Q: What is the target, and where does the binder sit?

A: It is a putative S-adenosylmethionine-dependent methyltransferase from Lactobacillales, possibly just one domain. The binder, an antibody Fv, is modelled against a site of helices, strands and loops that mixes aromatic and polar side chains. All structures and effects here are computed, not measured, with each outcome resting on a prediction of interface quality.

Q: Here are the sequences, numbered sequentially along each chain.

Target: MANLDLQFADKRKYDHVLDIGVGNGATTKYISTHFFCNSIIGIDISEKAIEQAKTKNLENNIRFEKRDIKETQYPSESFELICAFQNHFHWEDLHQSFLEIKRIMSKDGILL

Starting binder: VH: QVQLQESGPGLVKPSETLSLTCTVSGSDDEDYNNHWVRQPPGKGLEGLGVIKSRDMVLYNSALMSRVTISKDNSKSQVSLKMSSLTAADTAVYYCARNSYNGSDFVWGQGTTVTVSS VL: DIQMTQSPSSLSASLGDRVTISCSASQGYFPPVNWYQQKPDGTVKLLIYYTDELASGVPSRFSGSGSGTDYTLTISSLQPEDIATYYCQQNSGGLRTFGGGTKLEIK

Computed backbone of the complex, before any changes:
Amino acid sequence: MANLDLQFADKRKYDHVLDIGVGNGATTKYISTHFFCNSIIGIDISEKAIEQAKTKNLENNIRFEKRDIKETQYPSESFELICAFQNHFHWEDLHQSFLEIKRIMSKDGILL
Amino acid sequence: QVQLQESGPGLVKPSETLSLTCTVSGSDDEDYNNHWVRQPPGKGLEGLGVIKSRDMVLYNSALMSRVTISKDNSKSQVSLKMSSLTAADTAVYYCARNSYNGSDFVWGQGTTVTVSS
Amino acid sequence: DIQMTQSPSSLSASLGDRVTISCSASQGYFPPVNWYQQKPDGTVKLLIYYTDELASGVPSRFSGSGSGTDYTLTISSLQPEDIATYYCQQNSGGLRTFGGGTKLEIK
């Protein structure tokens, strides 16, 4: 995980960032500590994961939301950086998830 | 229980370089941000920059040519240097700190810097 | 950089009054906003983070709201210890950008 961000991300500042699959909040913390971000939204389909992540976060530019990556309802071209570090996509869901990621990613956005 | 103390000269001459130090105690967080903020007399607060525990720095764009922020982990210190001082740089200088996992944004008491001949 | 415009610059109110302070951001998207209290002795503390979340240990008479470019801090019933200068603040990628402040006095 640390090697990926150092090797592929020349840019250290991003406008709007999406973290897919928040889990226990570790990936969102990683993003927050390794980049300067105007906003970070962490999403997970598990309400329990979202509640756990909220209890650990005091950064004022991070929000956690319960959302399904297959249909996020975010506006198109919303995110400069989308992270999916610890996701296990089922084969049947992969196409739908990538179409939504492509839709919400900004022009010249990065998927990590 | 995180405590911050600013230190440095109270009086500095124009054109010289200001050097301030923030000593941090009572923190065991590995992931933190250290900030410098100033307040000129009778005016509002102005953020100068932030340094992350991983040594990345972001500066106020209006001041970035004159400001350097660094840290020394062995001394638990964060430093501010500001070159080419003018009277407009007279202010109270605060350091502040937050961490991802649990502390509210904490401020030092501030140190007054006067730029005068 | 994001600019924050805060109003009024000063305000005088009676004990028990409802007080509202406004802050406008220069950009047209949804940046989160913090509110800080600076006591007359210069000490600064966080009151509200992420627009409407009450910071630890802050009395419930303080509240925040807002969306888009417009944000407010409300004190529902002014107390003597609320004499202070109040600042809104936006986090621009980690950099703290503050409004001009509102000095609150008890008349």

With binder residues marked VH or VL and target residues unmarked, the first step changes VH Met56 to Pro, VL Pro32 to Gln and VL Gly93 to Ser. The methionine rests on His34 and Phe36, the original proline meets Asn60 and Asn61, and the glycine backbone hydrogen-bonds to Asn38. What happens?

A: The combination is strongly disfavored by the calculation, so the starting design remains the reference, the best so far and the basis for further changes. No reliable binding arrangement emerges. The new proline may distort its loop, but the three effects cannot be separated.

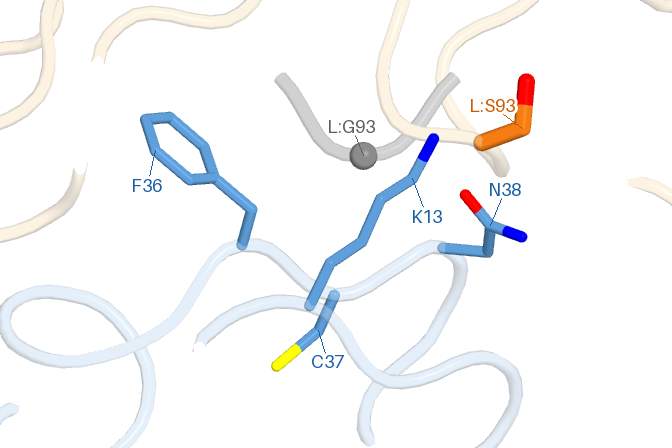
VL Gly93 to Ser is overlaid on the reference near Phe36 and Asn38, with the old residue gray, the new orange and the target blue. In every panel, a dashed line is a polar contact in that particular model; the description keeps to bonds found in a majority of the models.

Q: What about VH Tyr100 to Glu, VH Gly102 to Glu and VL Gly93 to Asp? The tyrosine contacts Lys29, Ser32 and Ile62 and shares a backbone hydrogen bond with Leu58. VH Gly102 grazes Leu58, and VL Gly93 bonds to Asn38.

A: They are expected to hurt badly and are dropped. The binder cannot be placed with confidence. Three added negative charges may be too many for a site containing Asp15 and Glu59.

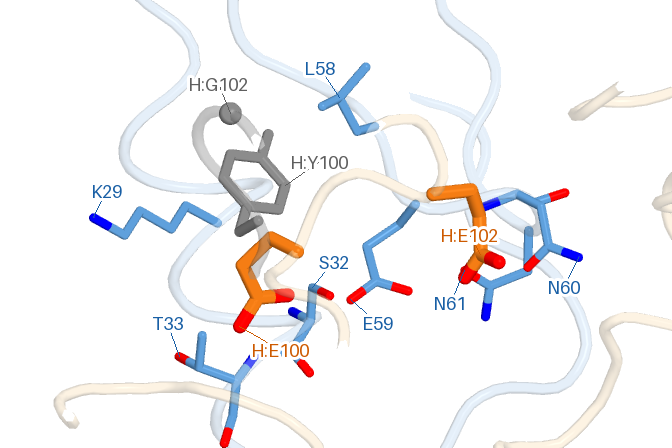
VH Tyr100 to Glu and VH Gly102 to Glu are overlaid near Lys29, Leu58 and Glu59.

Q: Next come VH Asn33 to Ser, VH Phe105 to Tyr and VL Gly93 to Phe. The asparagine hydrogen-bonds to Glu59, VH Phe105 has no steady partner, and the glycine offers its backbone to Asn38. How do they fare?

A: The calculation favors them, and this becomes the reference. VL Phe93 keeps the backbone bond while lying against Lys13, Tyr14, Asp15, Phe36 and Asn38. The serine still bonds to Glu59, and VH Tyr105 finds no steady contact. Elsewhere, VH Asp29 gains a salt bridge to Lys29, while VH Tyr100 leaves Lys29 and Ser32. Surface buried by the new VL ring plausibly contributes, though it is not tested alone.

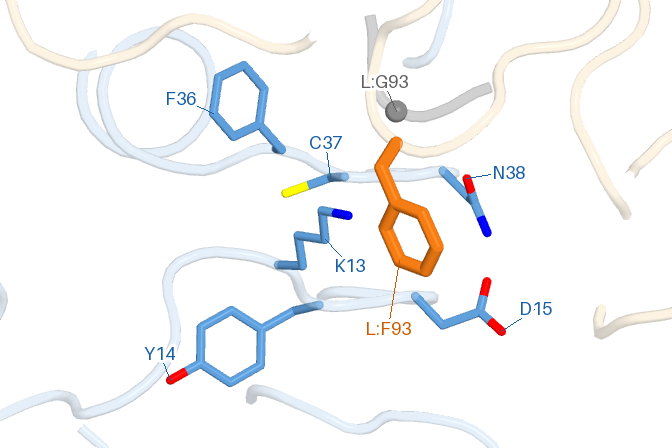
VL Gly93 to Phe is shown with Lys13, Tyr14, Phe36 and Asn38.

Q: And VH Asn98 to Asp, VL Tyr49 to Thr and VL Gly94 to Ser? The asparagine hydrogen-bonds to Glu59, the framework tyrosine leans on Asn60, and the glycine brushes Cys37.

A: This set is strongly disfavored and discarded, with no dependable model of the complex. Aspartate replaces a hydrogen-bond donor with a negative charge, which may repel Glu59.

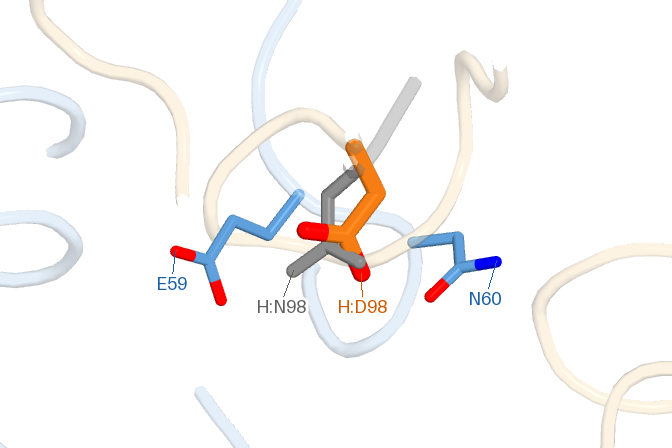
VH Asn98 to Asp is overlaid beside Glu59 and Asn60.

Q: VH Asn101 lightly touches Lys54 and Asn57, while VL Pro31 has no steady contact. What comes of VH Asn101 to Glu with VL Pro31 to Phe?

A: The prediction is about level, so neither is kept. The phenylalanine reaches His16 and Asn38, and the glutamate has no lasting partner. The contacts do not explain why the added packing brings no gain.

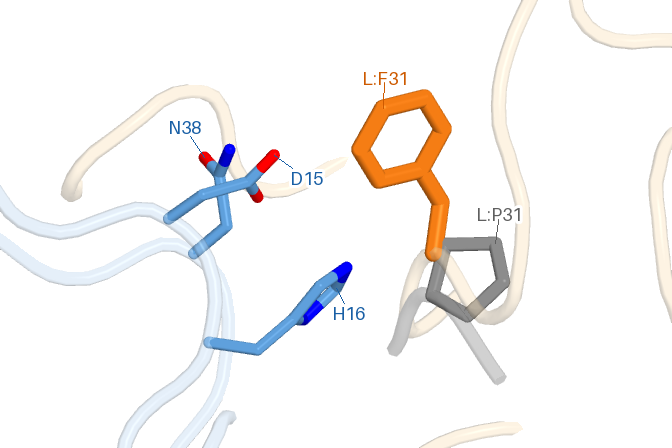
VL Pro31 to Phe appears with Asp15, His16 and Asn38.

Q: How about VH Asp31 to Asn and VL Phe30 to Ile? The aspartate touches Thr33 and forms a salt bridge with Lys29; the phenylalanine has no steady contact.

A: The effect is neutral, and the reference stands. The asparagine only skims those residues, the isoleucine stays unengaged, and VH Arg54 settles against His34. That salt bridge seems dispensable.

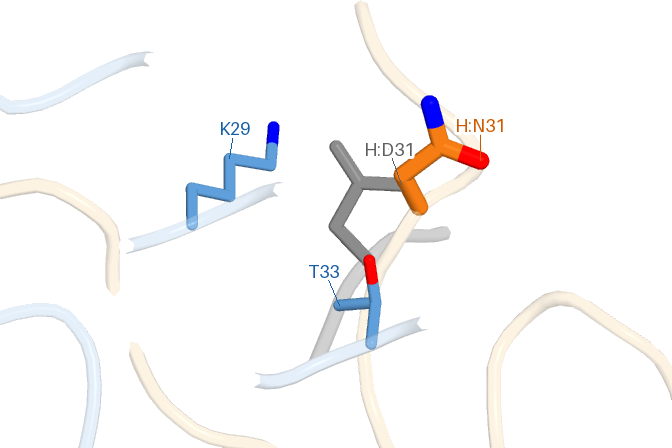
VH Asp31 to Asn is shown beside Lys29 and Thr33.

Q: VH Asp55 grazes Arg12, and VH Tyr100 now only brushes Asn57 and Leu58. What do VH Asp55 to Gln and VH Tyr100 to His do?

A: They make little difference and are not retained. The histidine hydrogen-bonds to the Thr55 backbone, but the glutamine has no steady contact and VH Asp29 loses its bridge to Lys29. Gains and losses may cancel.

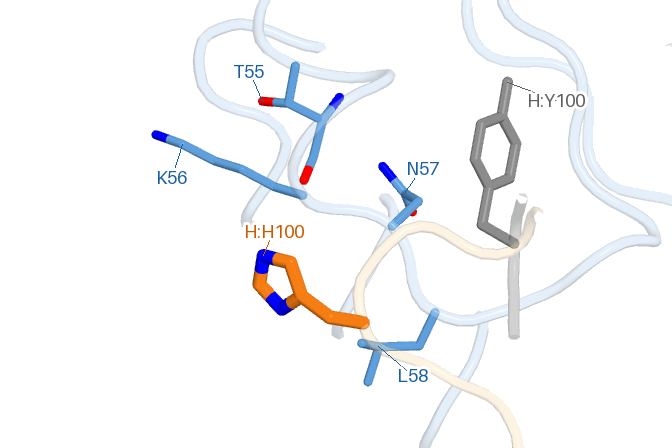
VH Tyr100 to His is shown near Thr55 and Asn57, with the old binder overlaid on the new pose.

Q: Consider VH Tyr32 to Ser, VH Ser33 to Lys and VL Gly94 to Met. The tyrosine hydrogen-bonds to the Asn57 backbone, VH Ser33 bonds to Glu59, and the glycine just reaches Cys37. What is predicted?

A: These are expected to hurt greatly and are left behind. No trustworthy pose results. Although lysine complements Glu59 in charge, long side chains in place of two small ones may crowd the interface.

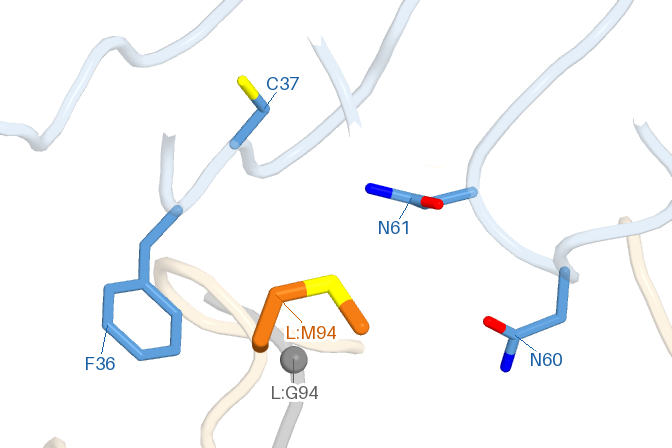
VL Gly94 to Met appears with Phe36, Cys37 and Asn60.

Q: What of VH Asn101 to Gln and VL Tyr29 to Phe? The asparagine has faint contact with Lys54 and Asn57, the tyrosine with His16.

A: The outcome is essentially unchanged, and the reference stays. Backbone hydrogen bonds join the glutamine to Lys56 and VH Ser53 to Thr33. However, the phenylalanine has no steady partner and VL Asn34 loses its bond to Asn60, suggesting an even trade.

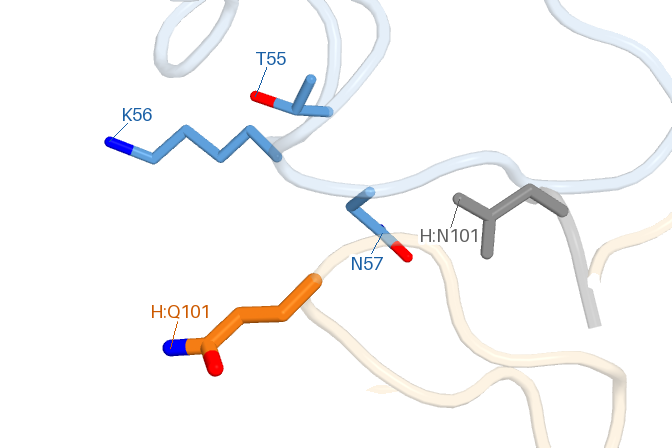
VH Asn101 to Gln is shown near Lys56 and Asn57, with the old binder overlaid on the new pose.

Q: Now take VH Lys52 to Leu, VH Leu58 to Asn and VL Pro31 to Phe. The lysine bonds to the Ser32 backbone and lies against Thr33, Phe35 and Phe36. VH Leu58 contacts Lys13 and Phe36, and the proline is unengaged. What follows?

A: Together they are expected to help, and all enter the reference. VH Leu52 meets Thr33 and Phe36, VH Asn58 retains Phe36, and VL Phe31 covers Asp15 and Asn38. VH Ser53 also gains hydrogen bonds to Thr33. Leucine probably suits this aromatic patch because burying it costs less than burying a charge. Since VL Phe31 earlier appears in a neutral pair, its value may depend on the accompanying changes.

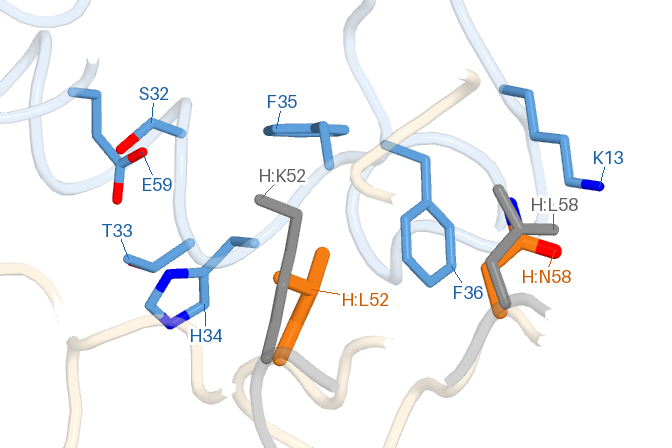
VH Lys52 to Leu and VH Leu58 to Asn are shown with Lys13, Thr33 and Phe36.

Q: With VH Leu52 against Thr33 and Phe36, and VL Tyr29 against His16, what about VH Leu52 to Gly and VL Tyr29 to Ile?

A: The calculation heavily disfavors the pair, which is dropped. The binder's placement becomes uncertain. Glycine probably leaves the aromatic patch uncovered and loosens the loop, though losing the tyrosine may also matter.

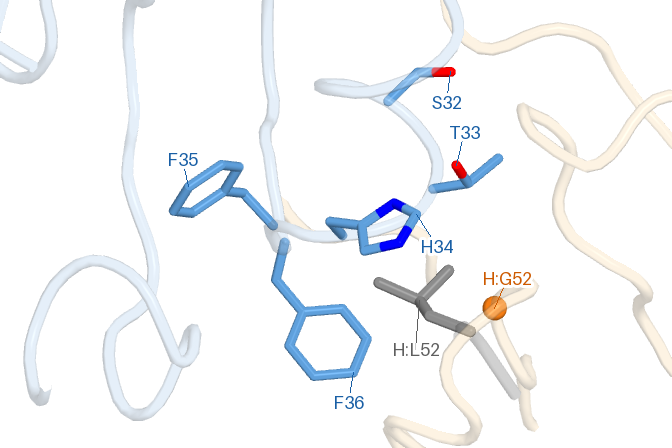
VH Leu52 to Gly is overlaid near Thr33, Phe35 and Phe36.

Q: And VH Met56 to Leu with VH Tyr100 to Asp? Here the methionine contacts Asp10 and Phe36, and the tyrosine rests on Lys56.

A: This step is favored and becomes the reference. Leucine keeps both contacts, while aspartate only skims Thr55, Lys56 and Asn57. VH Gly102 gains a backbone bond with Lys56, although VH Asn98 loses its bond to Glu59. The loop may settle better without the ring, but the contacts give no clear explanation.

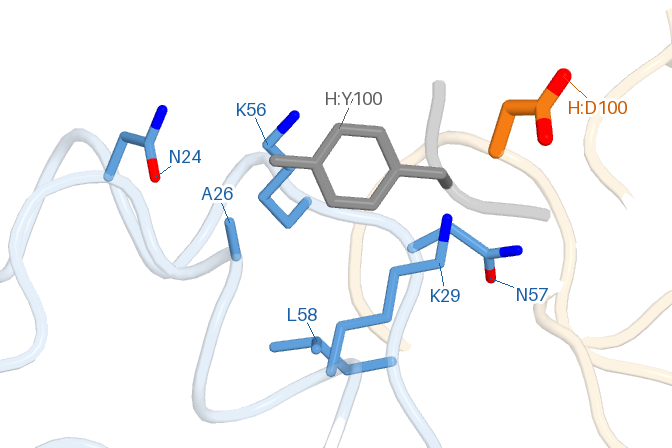
VH Tyr100 to Asp appears with Lys29, Lys56 and Asn57.

Q: VL Phe31 lies against Asp15, His16 and Asn38, and VL Arg96 forms a salt bridge with Glu59. How do VL Phe31 to Gly and VL Arg96 to Asp fare?

A: They are expected to hurt severely, so the reference holds. No convincing complex is predicted. Reversing the charge opposite Glu59 and stripping away the ring's packing are both plausible causes.

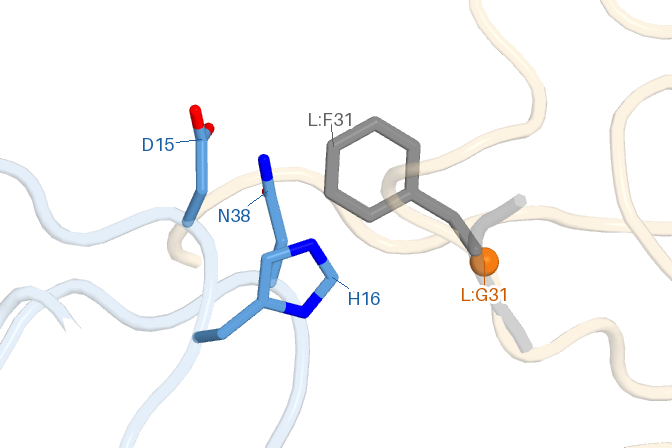
VL Phe31 to Gly is overlaid beside Asp15, His16 and Asn38.

Q: What about VH Leu52 to Met, VL Tyr50 to Leu and VL Arg96 to Lys? VH Leu52 spans Thr33 through Phe36. The tyrosine lines Asn61 through Arg63, bonding to Ser39 and, through its backbone, Arg63. The arginine pairs with Glu59.

A: The trio is strongly disfavored and set aside. Methionine keeps only Thr33 and Phe36, the new leucine loses Ser39 and Arg63, and lysine leaves Glu59 to graze Asn60. Thinning three contact regions probably outweighs the new contacts made by VL Tyr29 and VL Phe30.

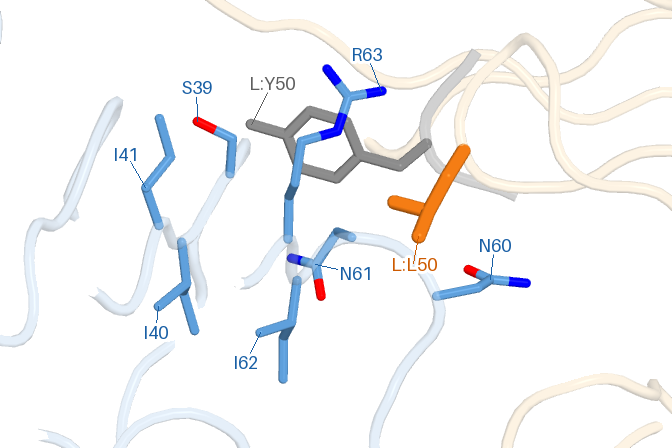
VL Tyr50 to Leu is shown with Ser39, Asn61, Ile62 and Arg63.

Q: Next are VH Tyr32 to Thr, VH Asn98 to Pro and VL Phe93 to Tyr. VH Tyr32 brushes Thr33, the asparagine contacts Glu59, and the phenylalanine meets Lys13, Tyr14, Phe36 and Asn38. What is the effect?

A: It is roughly neutral, and none is adopted. VL Tyr93 preserves the ring contacts and adds a hydrogen bond to Asp15. Threonine and proline touch the target only lightly, and VH Arg54 loses a salt bridge to Asp10. Either aromatic ring appears to fit at VL position 93.

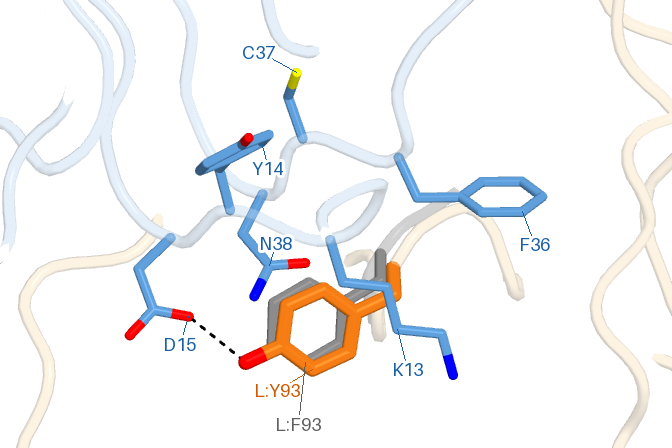
VL Phe93 to Tyr appears with Tyr14, Asp15, Phe36 and Asn38.

Q: VH Ser53 touches Thr33 and His34, with a backbone bond to the former, while VH Tyr105 grazes Glu59. What comes of VH Ser53 to Ala and VH Tyr105 to Leu?

A: The pair is expected to help and joins the reference. Alanine keeps the backbone bond and the His34 contact, and leucine still only grazes Glu59. Polar contacts disappear elsewhere, including that of VL Tyr50 with Ser39, so the contacts leave this gain unexplained.

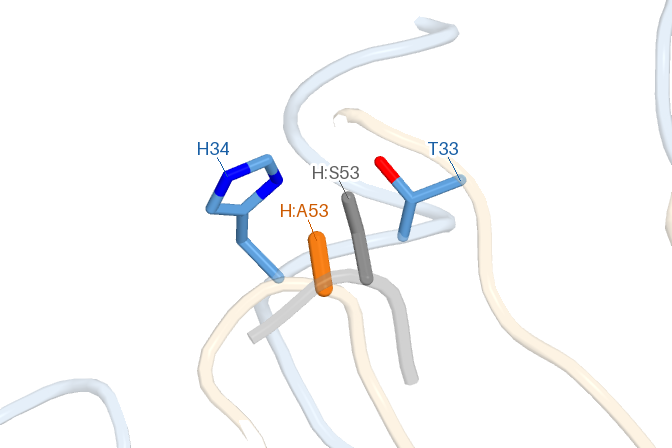
VH Ser53 to Ala is shown beside Thr33 and His34.

Q: How about VH Val57 to Trp and VL Tyr29 to Arg? The valine skims Phe36, and the tyrosine skims Asp15 and His16.

A: The prediction hardly moves, and neither is kept. Tryptophan just reaches Asp5 and Phe36, and arginine just reaches His16. Both positions may be too peripheral here for the new side chains to count.

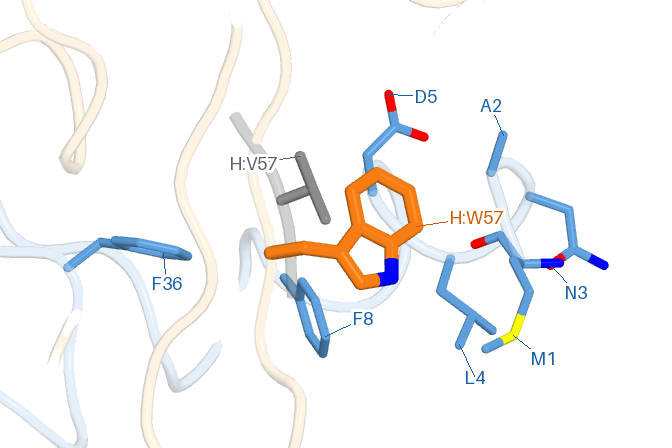
VH Val57 to Trp appears with Asp5, Phe8 and Phe36.

Q: And VH Ser99 to Ala, VL Tyr49 to Phe and VL Arg96 to Lys? The serine brushes Leu58, the tyrosine leans on Asn60, and the arginine bridges to Glu59.

A: These are disfavored by the calculation and not carried forward. Alanine loses the faint contact, but phenylalanine keeps Asn60 and lysine keeps the salt bridge, leaving the cause unclear. Both steps containing VL Lys96 lose ground, hinting that arginine's broader hydrogen-bonding group fits better.

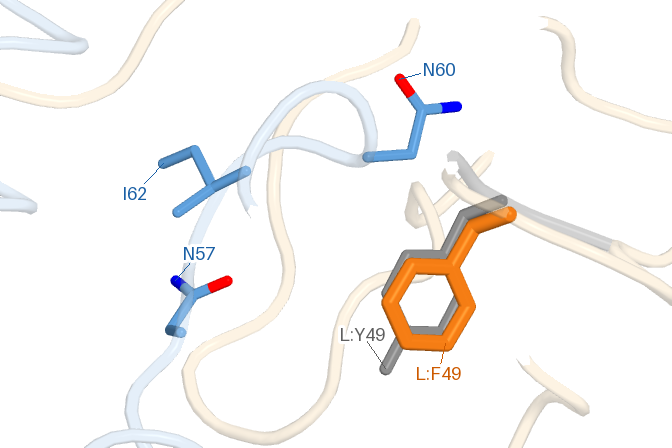
VL Tyr49 to Phe is shown with Asn57, Asn60 and Ile62.

Q: Which design comes out best overall?

A: The current reference is strongly favored over the start and has a confidently predicted interface. It carries Ser33, Leu52, Ala53, Leu56, Asn58, Asp100 and Leu105 in VH, with Phe31 and Phe93 in VL.

Its sequence is: VH: QVQLQESGPGLVKPSETLSLTCTVSGSDDEDYSNHWVRQPPGKGLEGLGVILARDLVNYNSALMSRVTISKDNSKSQVSLKMSSLTAADTAVYYCARNSDNGSDLVWGQGTTVTVSS VL: DIQMTQSPSSLSASLGDRVTISCSASQGYFFPVNWYQQKPDGTVKLLIYYTDELASGVPSRFSGSGSGTDYTLTISSLQPEDIATYYCQQNSFGLRTFGGGTKLEIK

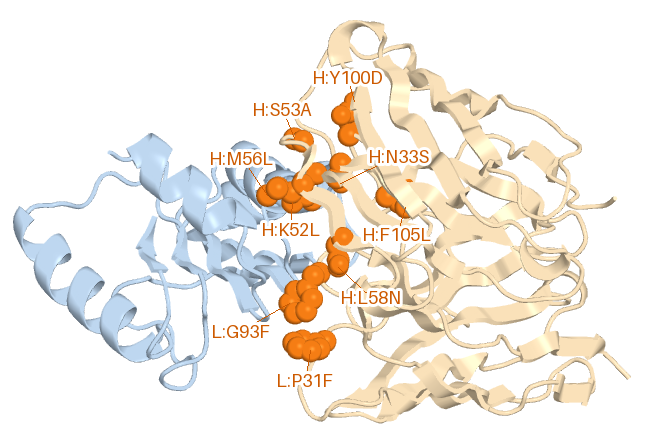
The whole complex shows the target in pale blue, the binder in pale orange and the changed side chains as orange spheres.

Q: So what does this target want from a binder?

A: The predictions favor nonpolar cover around Thr33 through Phe36, supplied by VH Leu52 and VH Leu56, with small VH Ala53 making a backbone bond. They favor aromatic rings at VL positions 31 and 93 near Asn38, and VL Tyr50 along Asn61 through Arg63.

The polar surface takes complementary partners in the model: VL Arg96 for Glu59, VH Asp29 for Lys29, and VL Asp52 and VL Glu53 for Arg63. Asn60 hydrogen-bonds with VL Asn34, VL Tyr36, VL Gln89 and VL Asn91.

Because the changes come in groups, individual preferences remain inferences. The predictions argue against acids facing Glu59, glycine in place of packing side chains, proline at VH position 56, and long side chains at VH position 33 and VL position 94 together.